Side-chain substitutions in a minibinder against bat uteroglobin

A glutamate stood out on the mostly nonpolar surface where uteroglobin from Microchiroptera met a helical minibinder of 90 residues. Every structure and binding outcome described here was computed, and none was measured.

Target sequence: MKLALSLLLVTLALCCSDANAKTCPALQNEARAFLLDIKPLFHSILKTFPAPEPAYHSTMAVKYCVDRMSFSNRHKIYDVVEAIVDKCNE

Starting binder: PSFKDLIKLLATLLDIIFIFATDDDDEDVKEEVAEFTESSQEKVMENPDMSDDEIEKIVKEGNKGILSSDGEELSKAMLKAYRELKKAAQ

Predicted complex (target, then binder):
Amino acid sequence: MKLALSLLLVTLALCCSDANAKTCPALQNEARAFLLDIKPLFHSILKTFPAPEPAYHSTMAVKYCVDRMSFSNRHKIYDVVEAIVDKCNE
Amino acid sequence: PSFKDLIKLLATLLDIIFIFATDDDDEDVKEEVAEFTESSQEKVMENPDMSDDEIEKIVKEGNKGILSSDGEELSKAMLKAYRELKKAAQ
Repeated sequence: MKLALSLLLVTLALCCSDANAKTCPALQNEARAFLLDIKPLFHSILKTFPAPEPAYHSTMAVKYCVDRMSFSNRHKIYDVVEAIVDKCNE
Repeated sequence: PSFKDLIKLLATLLDIIFIFATDDDDEDVKEEVAEFTESSQEKVMENPDMSDDEIEKIVKEGNKGILSSDGEELSKAMLKAYRELKKAAQ
């Protein structure tokens, strides 16, 4: 488990490097919206991203399922994302 | 942000969310969840026209009781969203 999480963190850090350091804050904002923001706010953010309607619908279905998780667990996941973004920005 | 960036974000969040969705600290169970997640994503990648029923069957047959009820529903929703985003990227 700790090994699998560590590999995931390294993979995300490499993606941030590949995607240029200036794109990491945008990804952090999208992750925050997905994990922590209320559904109408997330939907508004999602609509700024050009995609076919089925993609929006499927992503909102995921948001409904994510919101079933306790806030504590969702916050823990976001803390991991924030740590990864901090590494990308070093 | 582009479709490519959204796909990378969703794939990364899926891996992290599946780990937390188990709510189990057993390292063997978490490795099994990671293998399930990777195998399921590969199946959807190979056949992006896969039906909702086929995705649900993959989750039910691959789960073997390692995911909670909420984790199972989240797995289904995320694989469906992954499928739609891959279709939109083509």

At the start, helix 1 of the binder laid L6, L9, L13, I16, I17 and F20 across the target, with L9 beside that glutamate, E30. Helix 4 ran along the target from P52 to C65. Each round changed the parent, meaning the best design so far, and was judged against it.

In round 1, introducing L to I at position 6 kept the binder's predicted affinity. L6 had rested against target F49, and isoleucine offered the same nonpolar bulk with different branching. The variant could not be placed reliably, so its contacts were unknown, and the parent stayed.

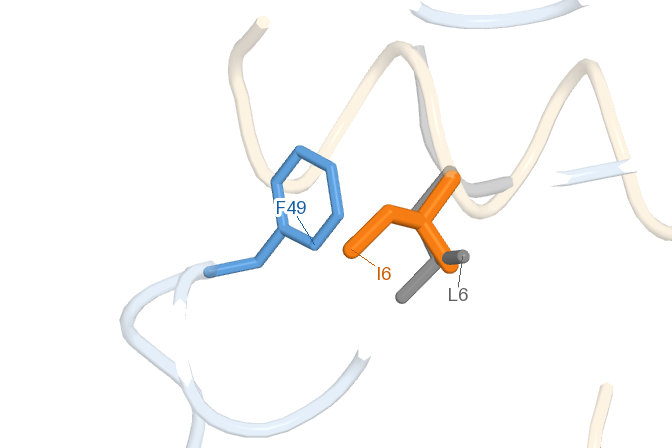
L to I at position 6 beside target F49, with the old side chain gray, the new one orange and target residues blue. These views use one predicted model apiece and draw its polar contacts as dashes; the text counts only contacts that most of the models share.

Round 2 combined L to W at position 6, I to D at position 19 and L to V at position 74, and the model suggested lower affinity than before. L6 had touched target F49 and L74 target C65, while I19 had no steady partner. Added bulk, a new charge or a shorter reach could each have hurt, but no dependable structure emerged, and the set was dropped.

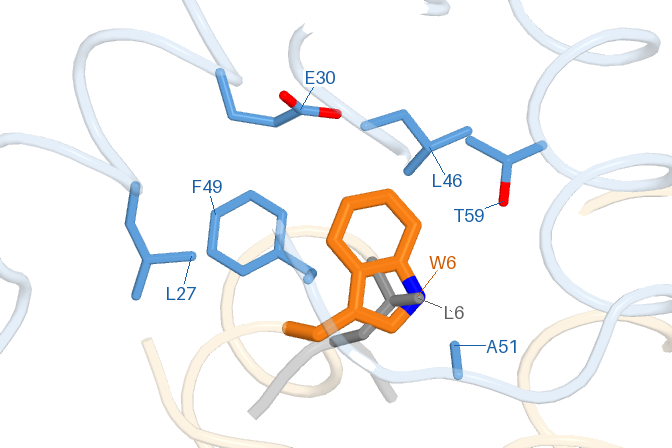
L to W at position 6, with target L27, E30, L46 and F49.

In round 3, A to V at position 34 left modelled binding where it was. Neither side chain made steady contact with the target from this spot in helix 2, which probably explained the indifference. A few helix 4 contacts shifted, but the parent was retained.

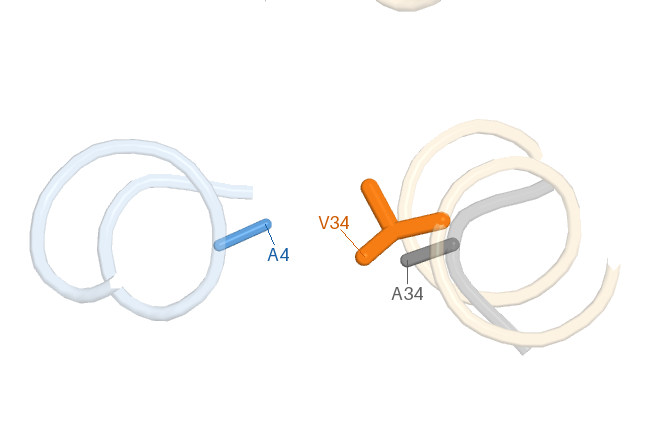
A to V at position 34, with target A4.

Round 4 brought T to F at position 12, Q to F at position 41 and L to I at position 85, and computed affinity was seemingly the same. T12 and Q41 had lacked steady partners, and L85 had only grazed target A55. The variant's placement was uncertain, leaving no evidence that either new ring found a useful surface. None of the three was kept.

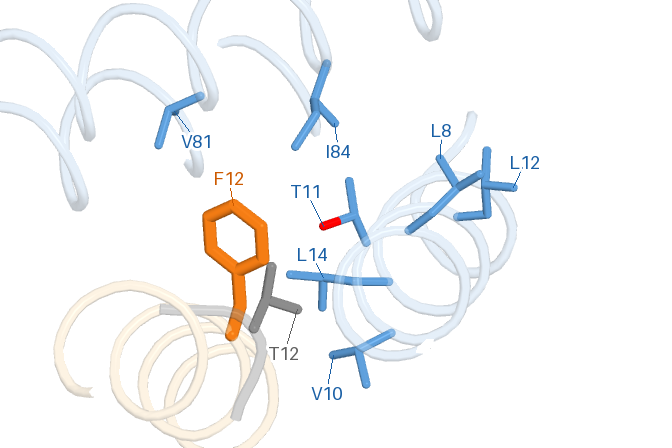
T to F at position 12, with target L8, T11 and V81.

In round 5, F to Y at position 3, I to M at position 17 and E to P at position 27 were together neutral for predicted affinity. Y3 kept the contacts with target A51 and P52 and added a hydrogen bond to the backbone of P50. The flexible M17 reached target F34 and V66 as well as M69, but P27 lost the hydrogen bond that E27 had made to the backbone of target M1. Gains and losses may have cancelled, and the parent stood.

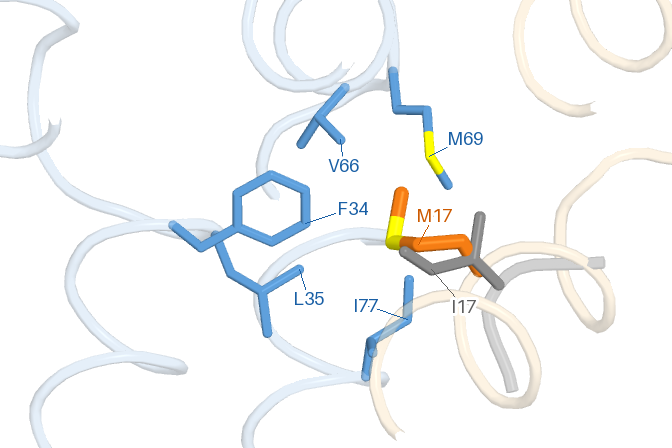
I to M at position 17, with target F34, V66 and M69.

In round 6, D to Y at position 70 yielded a binder expected to grip the target more firmly. The aspartate in helix 4 had only brushed target R68. Tyrosine lay against target C65, R68 and M69 and formed a hydrogen bond to the backbone of C65, while binder T12 gained contact with target L8. A broad ring with a polar tip probably suited this patch better than a short acid. The Y70 variant became the parent.

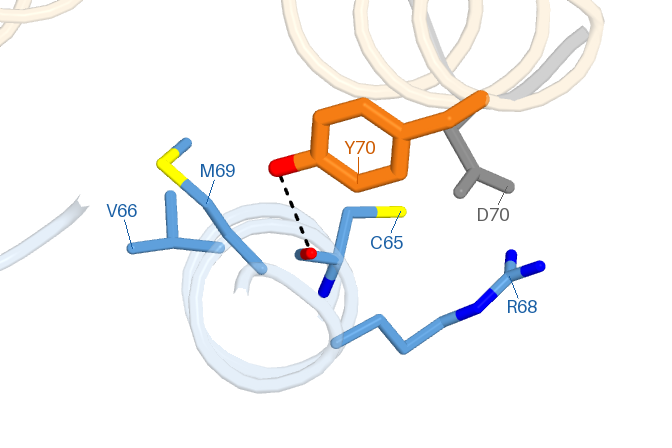
D to Y at position 70, with target C65, R68 and M69.

In round 7, introducing L to M at position 9 preserved modelled affinity. Leucine had touched target L27 and E30, whereas methionine retained only L27, and binder T12 slipped off target L8. Another nonpolar side chain was apparently tolerable here, but L9 stayed.

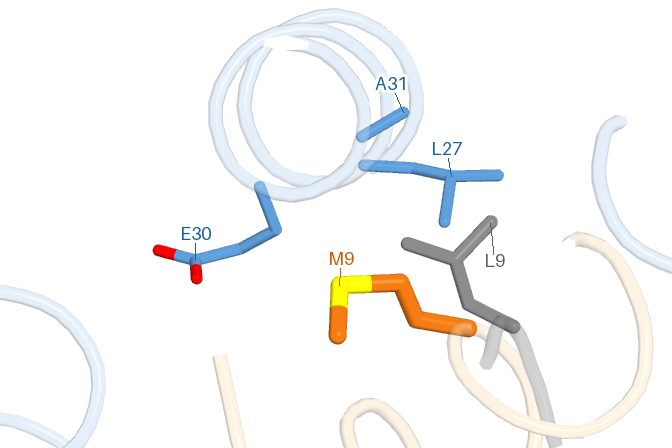
L to M at position 9, with target L27, E30 and A31.

For round 8, the model suggested that T to E at position 12 left affinity where it was. Threonine had sat against target L8 and T11, while glutamate merely skimmed L7. A new contact between binder F3 and target L46 may have offset the loss. The parent was unchanged.

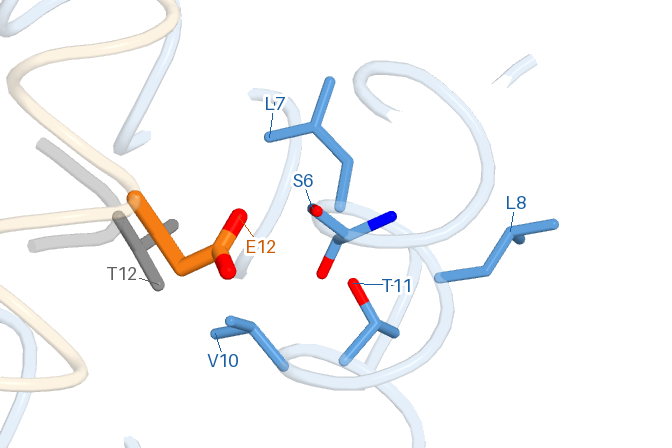
T to E at position 12, with target L7, L8 and T11.

In round 9, A to V at position 34, now placed in the Y70 parent, did not shift predicted binding. Valine just reached target L3, where alanine had no steady contact. Binder F3, I19 and K30 gained contacts and T12 lost its hold on target L8, so a busier interface was not necessarily a better one. A34 remained.

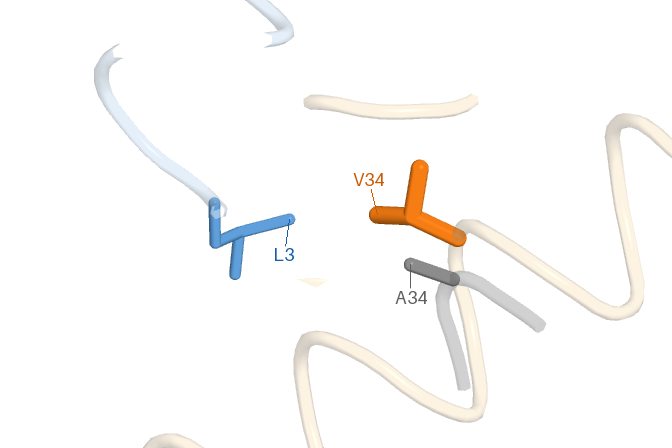
A to V at position 34, with target L3.

In round 10, the variant with E to W at position 73 had far lower computed affinity than the parent. E73 had lain at the fringe of target C65 and R68. The large indole may have crowded helix 4, or the negative charge near R68 may have mattered, but there was no trustworthy pose to settle the question. It was discarded.

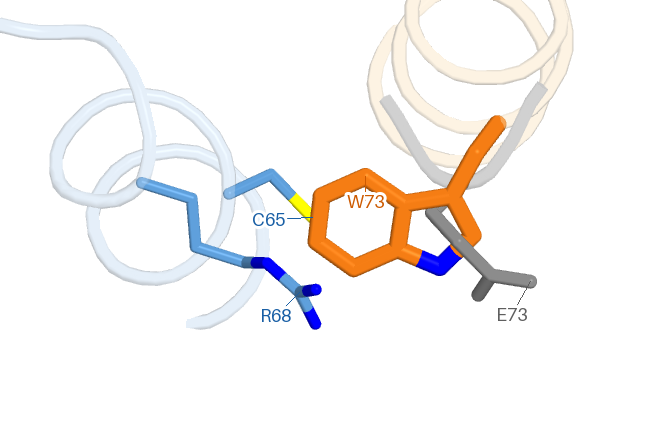
E to W at position 73, with target C65 and R68.

In round 11, the substitution of F to Y at position 3 was neutral for predicted affinity. Phenylalanine had nestled among target F49, A51, A55 and Y56, whereas tyrosine leaned on P50. The contacts did not explain why leaving that cluster cost so little, and F3 was retained.

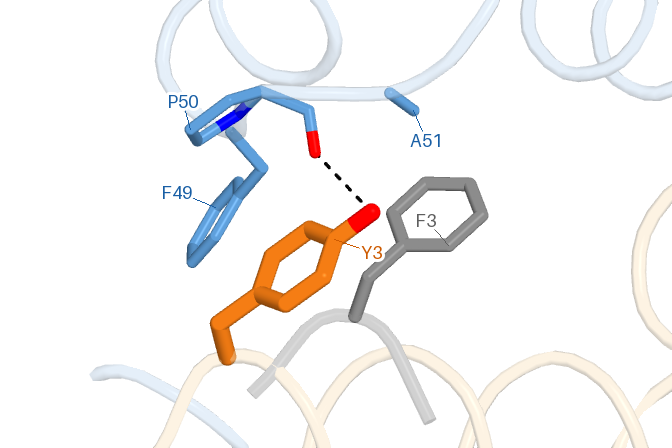
F to Y at position 3, with the old binder laid onto the new pose beside target F49, P50 and A51.

In round 12, I to Q at position 16, I to L at position 17 and F to L at position 20 yielded a binder expected to hold less firmly. The original residues had all met target I77, with I16 also on L8, I17 on M69 and F20 on K76. Making this cluster more polar and altering its shape plausibly loosened it, though the new pose was unreliable and no single substitution could be blamed. The parent stayed.

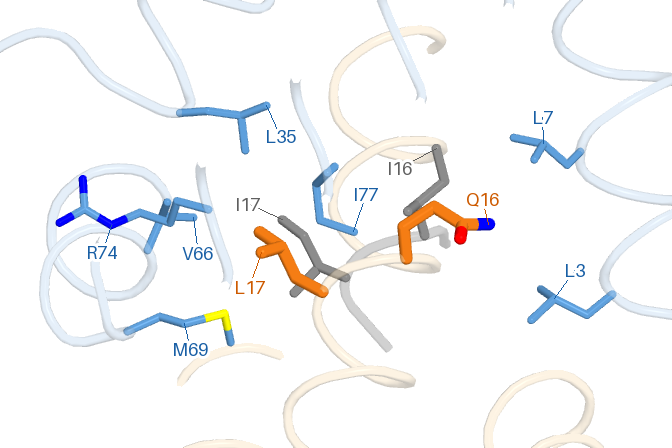
I to L at position 17 and I to Q at position 16, with target L35, V66, M69 and I77.

In round 13, introducing L to I at position 6, L to H at position 10 and T to E at position 12 greatly raised predicted affinity. I6 kept the contacts with target E30 and F49. Like the leucine before it, H10 lay against target F34, but it also reached F42 and formed a hydrogen bond to E30. E12 touched target L7 and L8 and made a hydrogen bond to T11, which threonine had only rested against. Elsewhere, binder P1 and F3 gained contacts, while Y70 let go of target C65.

Histidine seemed well matched to its surroundings, offering a ring to the phenylalanines and a hydrogen bond donor to the acid. The other two substitutions had each been neutral alone, which made H10 a likely contributor, but it was never isolated and the three may have cooperated. All passed into the new parent.

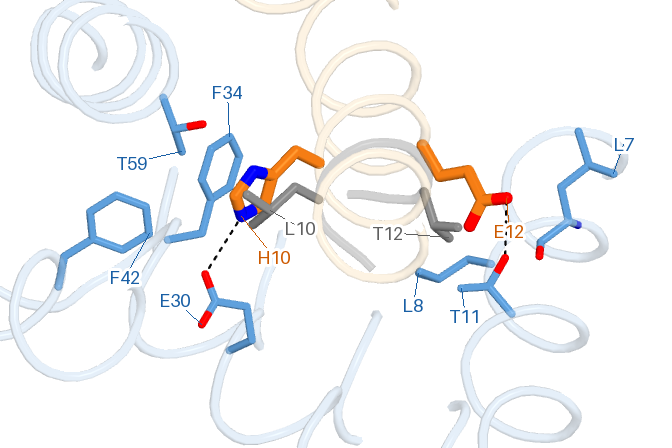
T to E at position 12 and L to H at position 10, with target L7, L8, T11, E30, F34 and F42.

In round 14, Y to V at position 82 shifted modelled binding sharply for the worse. Neither residue had a steady target contact, yet binder L9, A77 and A81 lost their contacts with target E30, R68 and C65, respectively, even as Y70 regained C65. The large tyrosine may have braced the binder's own helices, and it stayed.

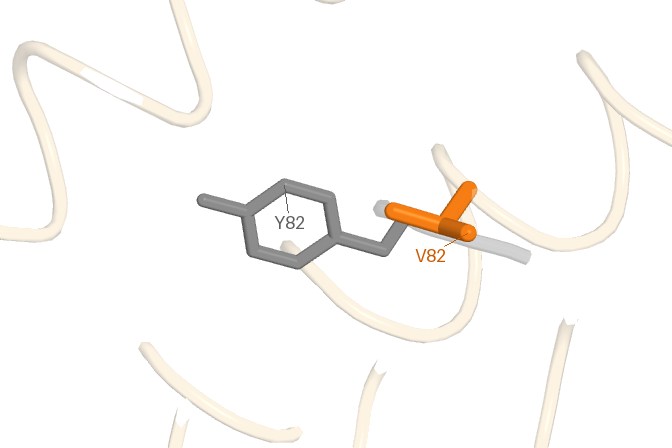
Y to V at position 82, with the old binder laid onto the new pose and no target residue close enough to draw.

Round 15 joined F to L at position 20, K to Q at position 30 and T to S at position 37, and computed affinity was lower than the parent's. L20 still touched target I77, Q30 grazed M1, and position 37 remained without a partner. Binder L9 and L13 lost contact with target E30 and A31, respectively, suggesting that helix 1 sat less well. The set was not kept.

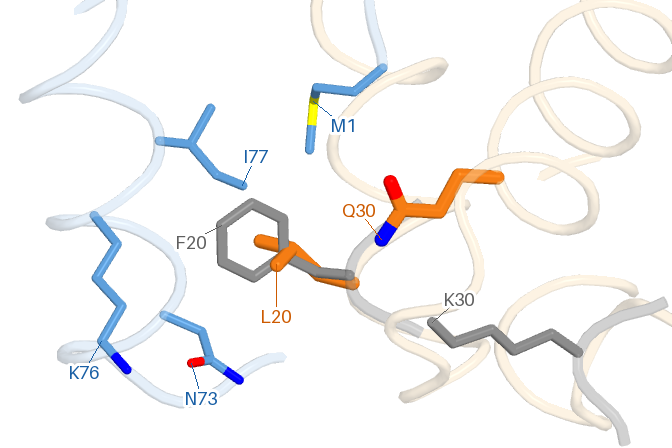
F to L at position 20 and K to Q at position 30, with target M1, N73, K76 and I77.

In round 16, the substitution of F to Y at position 20 strongly reduced predicted affinity. Phenylalanine had pressed against target I77, but tyrosine scarcely reached it, and helix 4 lost contacts with target A61, C65 and R68. A hydroxyl is costly to bury without a partner, which may have pushed the ring away. F20 remained.

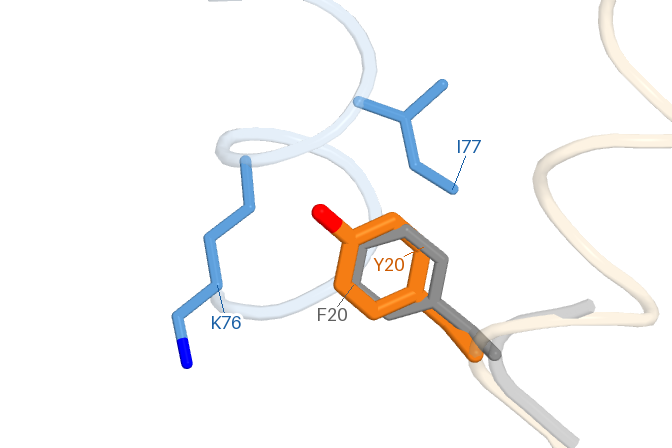
F to Y at position 20, with target K76 and I77.

In round 17, K to Q at position 30 yielded a binder expected to grip more firmly. Neither side chain made steady contact from helix 2, so the contacts did not explain the gain, although removing a positive charge could have acted indirectly. The result suggested that the loss in round 15 involved the substitutions at position 20 or 37. Q30 was carried forward.

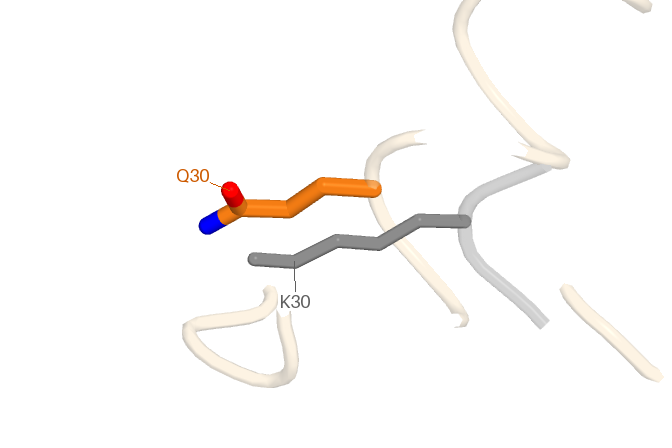
K to Q at position 30, with no target residue close enough to draw.

In round 18, introducing F to Y at position 20 into the Q30 parent greatly lowered modelled affinity. The ring gave up target I77 and only brushed K76, while binder Y70 traded its hydrogen bond to target N73 for one to the backbone of C65. A large loss in both parents strengthened the inference that the hydroxyl did not suit this spot, and the variant was dropped.

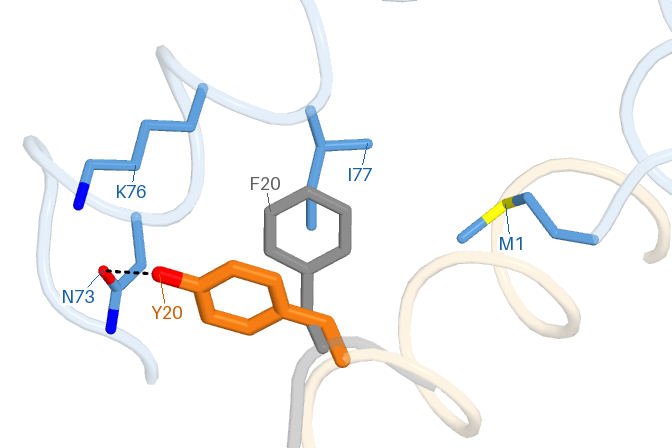
F to Y at position 20, with target M1, N73, K76 and I77.

The best design overall came from round 17. It carried I6, H10, E12, Q30 and Y70, had a confidently modelled interface, and was predicted to bind far better than the start.

Final binder: PSFKDIIKLHAELLDIIFIFATDDDDEDVQEEVAEFTESSQEKVMENPDMSDDEIEKIVKEGNKGILSSYGEELSKAMLKAYRELKKAAQ

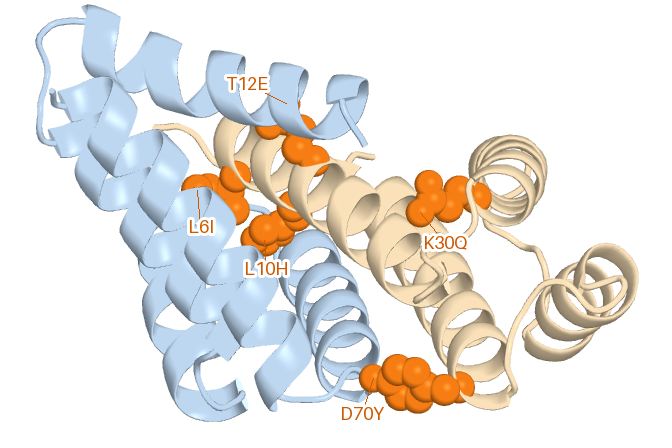
The whole final complex, with the target pale blue, the binder pale orange and side chains that differ from the start as orange spheres.

The predictions favored a binder with a largely nonpolar face on helix 1: F3 among target L46, A51, A55 and Y56, aliphatic residues at positions 6, 9, 13 and 14, and I16, I17 and F20 around target I77. Polar side chains fitted where they found partners, as H10 did with target E30 and E12 with target T11, in a gain seen only together with I6. On helix 4, tyrosine was preferred to aspartate at position 70, ending with a hydrogen bond to target N73, while L74, A77 and A81 lay on target M69, R68 and C65. Away from direct contact, the predictions favored glutamine over lysine at position 30. They weighed most heavily against tyrosine at position 20, tryptophan at position 73 and shrinking Y82 to valine.